# Side-chain changes in a minibinder against an IS200-like transposase

The target was the transposase IS200-like domain-containing protein from an Acidobacteriota bacterium.

Target sequence: MVRFRRIEDRDRIFFVTTNVARGIRDFSPAERDTILDVLAAQRTPRRFLLFGYAIMPDHIHLLLTPLEHTLIRVLRDLKSKTGYEIARRRRSSGPVWQPRYFDNIIRRVQHFWEKLEYIHQNPVEAALVSEPEDWKWSSYRFYAKNGPVAVVPDTVDLPADKNALLWPAPWR

Starting binder sequence: MDYLEVISQKDVQQSLKDAIEELKKFLKSGSKEDFENFVIFLSDFIYNTVNFALFLEDQEGGGSRRRRRYYRR

Co-folded model of the target and the binder:
């Protein structure tokens, strides 16, 4: 296979979900702020592109492309740092996060927008807020252009054709 | 059906469709590029299928159904 083009995580968009550990209480507002602070800090210097997020009380959703690192490393670093900070604040021991995460590769423009909409609607579907703009721990306000967000998503030039492929990678 | 489950099924189905389409192109062209694209999309299909299976296992293994309501503690 040395003669074939290599498939790397930087050539893919991943939809990712990871849950709080079983038996651990939900994240407080301050703990959700901590998760966003770590997420923003770990994106620098260019570890990954972040296209969308929602930080829920008991899980997070991310839409991202790893750069210079693998998806596994990006998520391990995120969970390790946030888990340490949250456990320290709680004065608890043991894991904060479930060890596994769920992820899928997305190749079509339509599916990118579907995941983003799902991410942004999740707080409404969970009855946490009435409107997606009211959940400040998501990227919704950036895309709706109606307020500030804690972490500004990276932009990508997506084709207008909803059936267009997102490969080879059109992002910079 | 759970939104996440539906979305995951769509991703599995789409990656298979993409792989089949690239295979059809290769069978007509015989080109290395079409074969490489087929292999890439087949790899995506396998990846997404394995992750869907793991998602189902996690739901059965005692992961809560994703909470749709906020619980204060």

Every structure and binding outcome below was predicted by computation rather than measured.

1. What D58->E, R66->K and Y71->R together did to predicted binding was leave it about as it was. In the binder's second helix, E58 kept the salt bridge that D58 had made with target R100 and also packed against that arginine, while the binder shifted position. Binder loop positions 66 and 71 had no lasting contact with the target before or after. The starting design remained the parent sequence.

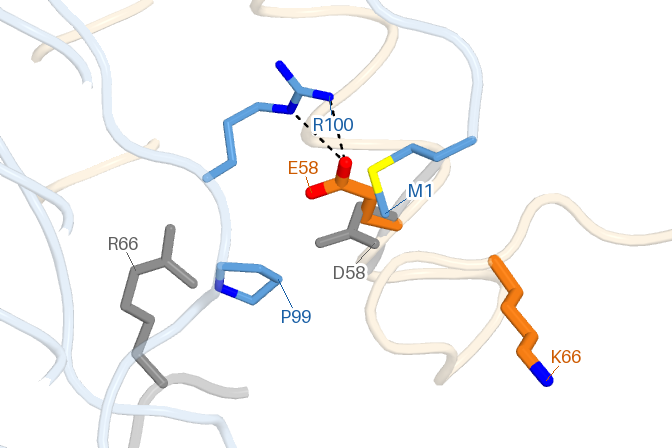
D58->E and R66->K near target M1, P99 and R100, with the old binder laid onto the new pose, old side chains in gray, new ones in orange and target residues in blue. These views use one predicted model apiece and draw its polar contacts as dashes; some don't hold up in repeat predictions, and the text doesn't count them.

2. Introducing Q14->R into the binder left its predicted affinity essentially unchanged. This first-helix position lay against target H111 with either side chain. In a shifted pose, arginine added a salt bridge to target E114 but also came near the positive charge of target K115, so attraction and repulsion may have cancelled. The mutant was set aside.

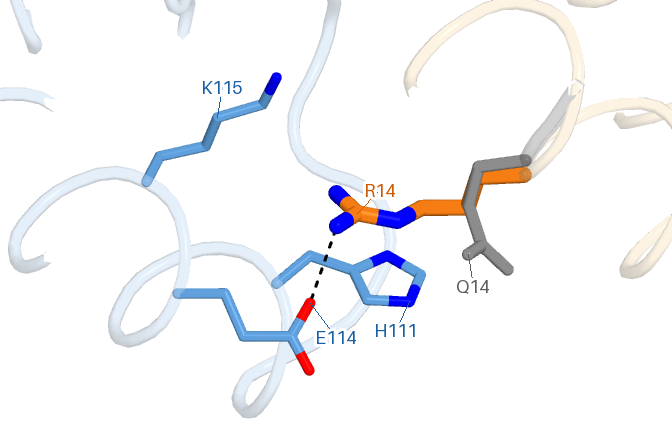
Q14->R with target H111, E114 and K115, the old binder overlaid on the new pose.

3. The effect of E36->L, Y47->F and E57->P on predicted binding was strongly detrimental, and the mutant could not be placed reliably on the target. Of these second-helix residues, only Y47 had made steady contact, packing against and hydrogen bonding to target D103. Phenylalanine lacks the tyrosine hydroxyl, and proline tends to disrupt helices, but no single change could be blamed. All three were discarded.

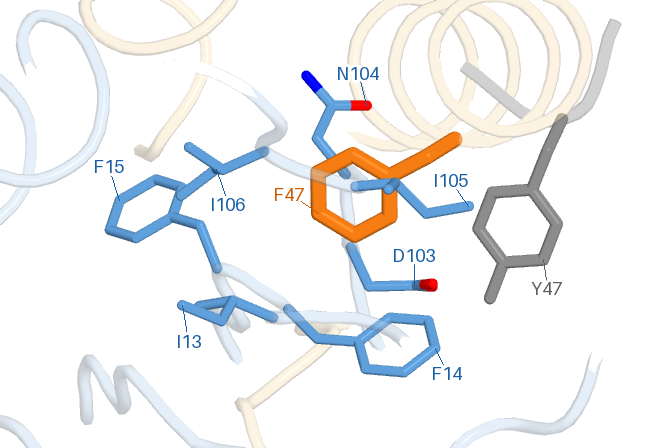
Y47->F near target F15, D103 and N104, the mutant overlaid on the earlier pose.

4. In silico, I7->D, Q14->R and Y47->N together raised affinity. In the first helix, D7 lay against target Y118 as I7 had, and added a salt bridge to target K115. Binder R14 again paired with target E114, while binder N47 only grazed target D103. The pose shifted, bringing binder Y3 to target Y118 and N122, and binder L4 to target H59, while binder S8 left target F102. This mutant, which could not by itself separate the three contributions, became the parent sequence.

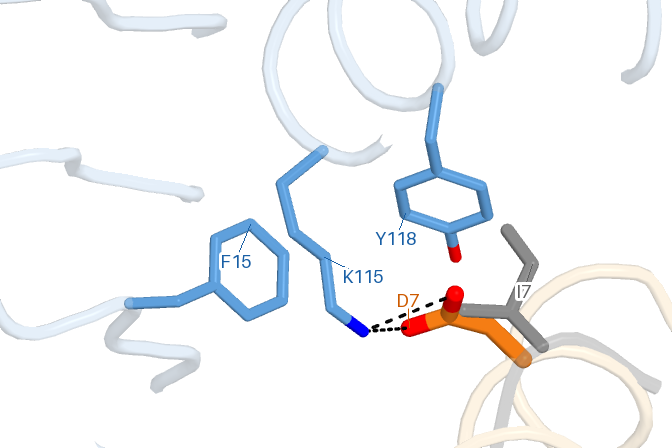
I7->D with target F15, K115 and Y118, the old binder overlaid on the new pose.

5. What the reversion D7->I did to predicted binding was weaken it. Isoleucine packed against target K115 and Y118 but could not form the salt bridge to the lysine. Because position 7 alone differed, the comparison showed that aspartate contributed in this background, probably through its charge. D7 was retained.

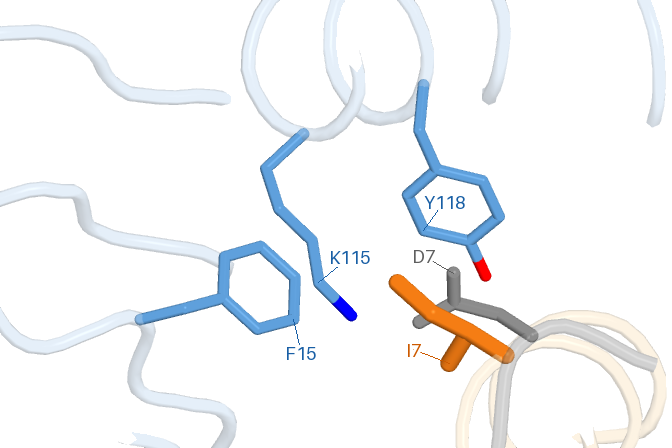
D7->I with target F15, K115 and Y118.

6. Introducing L4->M into the binder increased its predicted affinity. Near the start of the first helix, leucine had rested against target H59, whereas methionine reached both H59 and T17. Its longer, unbranched side chain presumably adapted better to this surface. Binder L54 also gained contact with target F102. M4 entered the parent sequence.

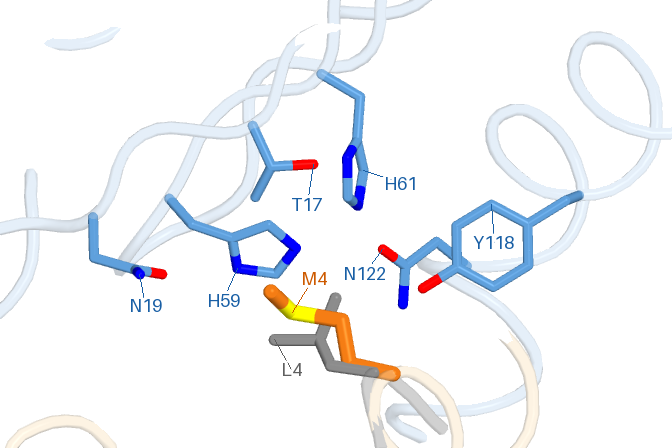
L4->M with target T17, H59 and neighboring residues.

7. The effect of D7->M, N51->H and D58->W on modelled binding was detrimental. Binder M7 packed against target K115 and Y118 without the salt bridge. In the second helix, H51 preserved the contact with target F102 and the hydrogen bond to the target D103 backbone. Binder W58 traded salt bridges with target R22 and R100 for packing against target N19 and Q98 and a hydrogen bond to the target V20 backbone. Lost charge pairing was a plausible cause, although the changes were not tested separately. The parent sequence stood.

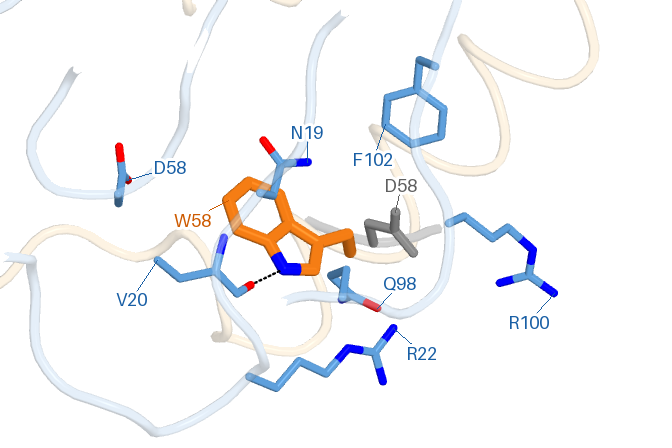
D58->W with target N19, V20, R22, Q98 and R100.

8. In silico, S8->F raised affinity greatly. Serine at this first-helix position had no persistent contact in the parent sequence, whereas phenylalanine packed against target F102. The meeting of two aromatic rings probably buried nonpolar surface that serine was too small to cover. As the binder shifted, its D11 replaced its N48 as the hydrogen-bond partner of target N104, and its L54 left target F102. F8 was carried forward.

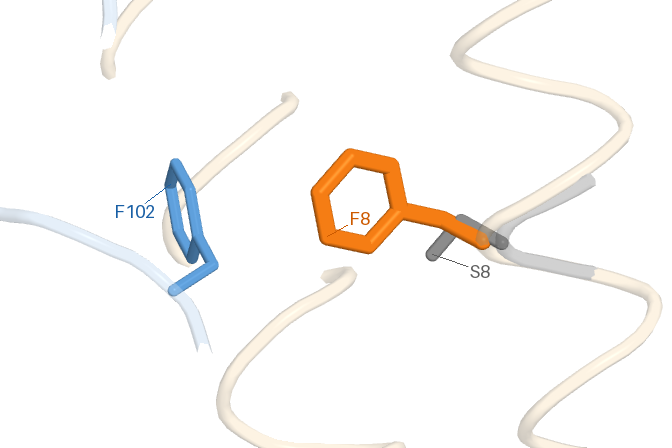
S8->F with target F102.

9. What D44->E did to predicted binding was weaken it sharply. Both acids, projecting from the second helix, packed against target R107 and formed a salt bridge with it, so the local contacts did not explain the loss. Elsewhere, the hydrogen bond to target N104 passed from binder D11 back to binder N48. The extra methylene group may have disturbed a close fit. D44 was kept.

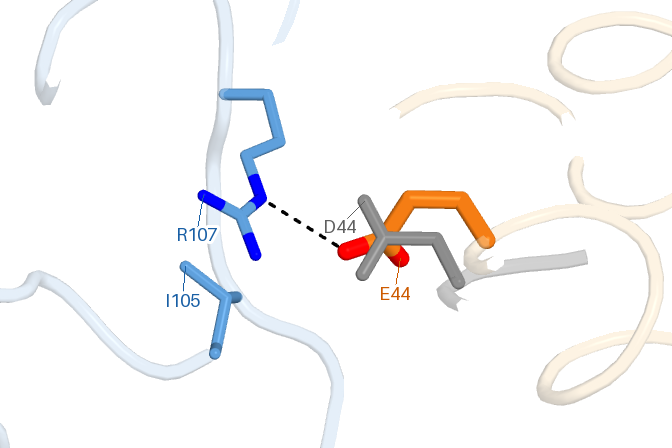
D44->E with target I105 and R107.

10. Introducing D11->E into the binder greatly decreased its predicted affinity. Glutamate kept the salt bridge to target K115 but merely rested against target N104, to which aspartate had hydrogen bonded. The binder moved, and despite new contacts near its amino terminus, its Y3 lost packing against target Y118 and N122, and its D7 lost the bridge to K115. The longer side chain seemed to have displaced the first helix. The change was rejected.

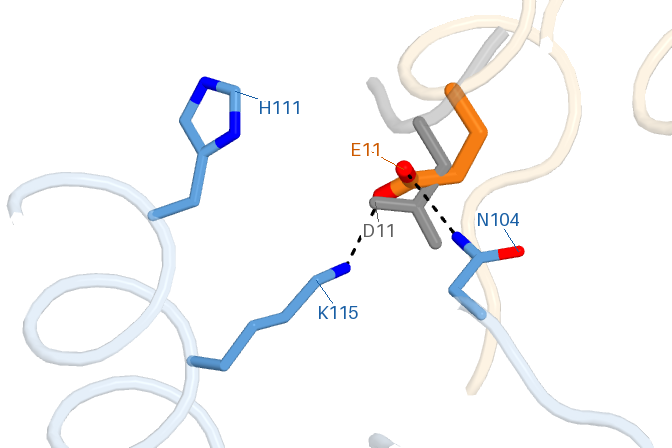
D11->E with target N104, H111 and K115.

11. The effect of F55->T on computed binding was severely detrimental. In the second helix, F55 had packed against target F102, which the small, polar threonine scarcely reached. Hydrogen bonds from binder D11 to target N104 and from binder N51 to the target D103 backbone also disappeared. As at binder position 8, a large ring appeared to suit F102, and F55 stayed.

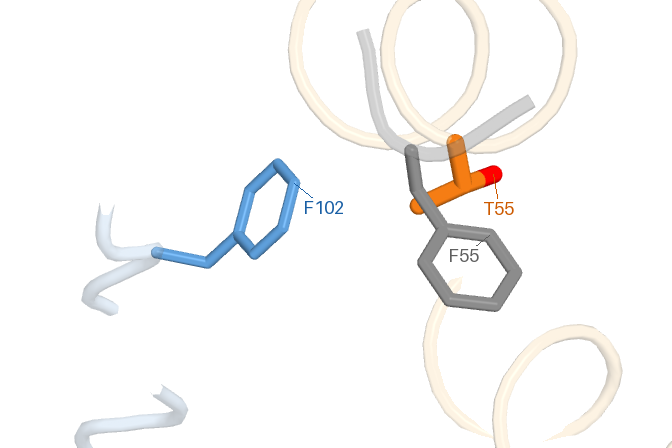
F55->T with target F102.

12. In silico, E36->R did not appreciably alter affinity. In the second helix, glutamate had lain against target W171, and arginine touched both W171 and P170. Tolerance of a charge reversal suggested that charge mattered little at this contact. The parent sequence kept E36.

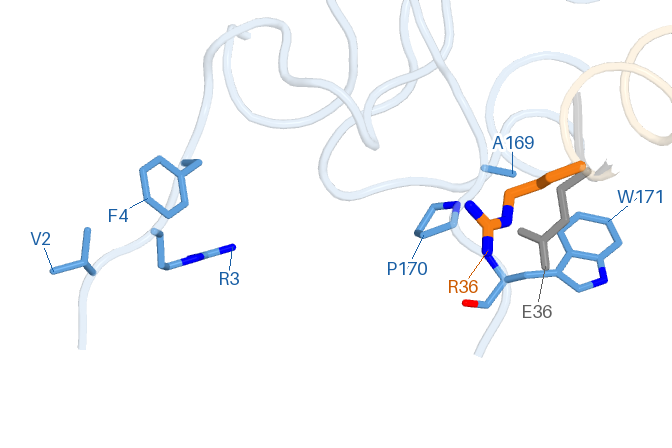
E36->R with target P170, W171 and neighboring residues.

13. K32->M left predicted binding much as it was. The second-helix lysine had only brushed target W171, and methionine found no steady partner, as might be expected at the edge of an interface. A salt bridge from binder E22 to target R108 and a hydrogen bond from the binder G61 backbone to target R22 were lost without evident cost. The change was not adopted.

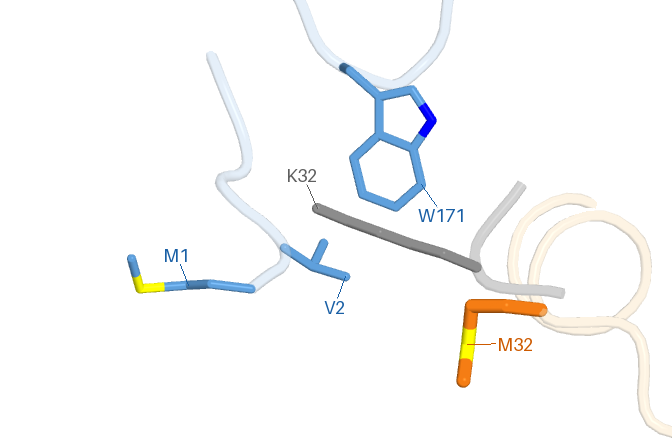
K32->M with target M1, V2 and W171.

14. Introducing E36->Q into the binder left its predicted affinity about the same. Glutamine, similar in size to glutamate but uncharged, maintained the contact with target W171. Acidic, basic and neutral residues had thus served equally, perhaps because each offered a short hydrocarbon stretch to the tryptophan ring. E36 again remained.

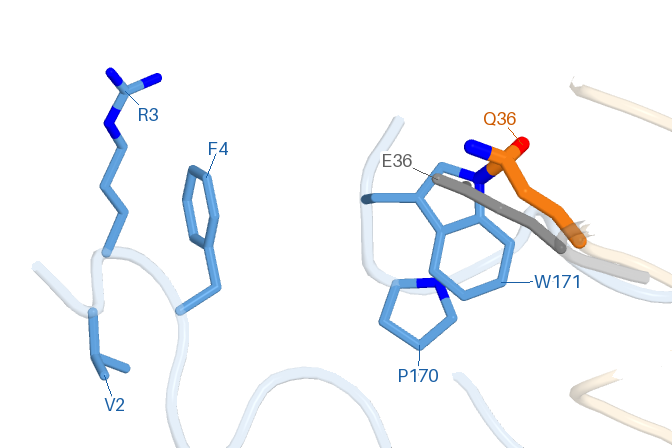
E36->Q with target P170, W171 and neighboring residues.

15. The effect of D7->F on predicted binding was detrimental. Phenylalanine packed against target F15, K115 and Y118 but gave up the salt bridge to K115. Hydrogen bonds from binder D11 to target N104 and from the binder G61 backbone to target R22 were also lost. As with isoleucine, nonpolar contact apparently could not replace the charge pair, and D7 was kept.

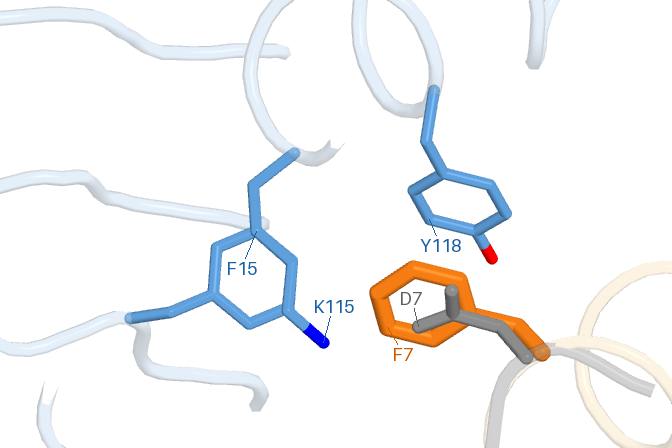
D7->F with target F15, K115 and Y118.

The best design overall was mutant 8, which carried L4->M, I7->D, S8->F, Q14->R and Y47->N. Its interface was modelled with confidence, and it was predicted to bind far better than the starting design.

Final binder sequence: MDYMEVDFQKDVQRSLKDAIEELKKFLKSGSKEDFENFVIFLSDFINNTVNFALFLEDQEGGGSRRRRRYYRR

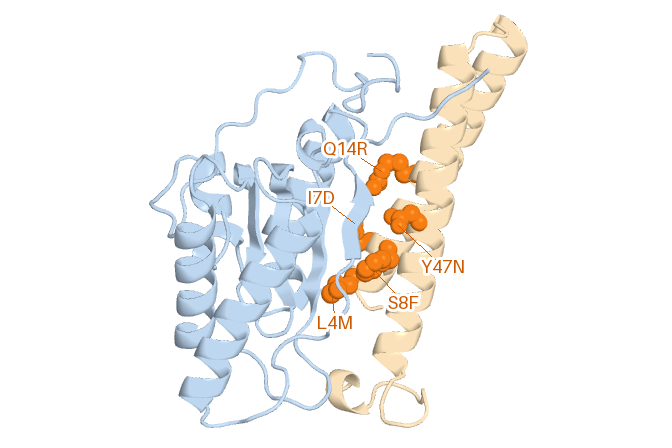
The whole final complex, with the target in pale blue, the binder in pale orange and side chains that differ from the start as orange spheres.

Against this target, the predictions favored aromatic packing combined with closely fitted acidic side chains. Target F102 was best met by phenylalanines at binder positions 8 and 55, one from each helix. Aspartate was favored at binder position 7 for target K115, at 11 for target N104 and K115, and at 44 for target R107. Flexible methionine was preferred to leucine at binder position 4, beside target H59. Binder Y3, D18, I40, F41, N51 and D58 also lined the modelled interface, although none was changed on its own, while positions 14, 32 and 36 tolerated the single changes tried.

The predictions argued against a hydrophobic residue at binder position 7, a small polar one at 8 or 55, and the lengthening of aspartate to glutamate at 11 or 44, even though the salt bridges of those two residues survived the change.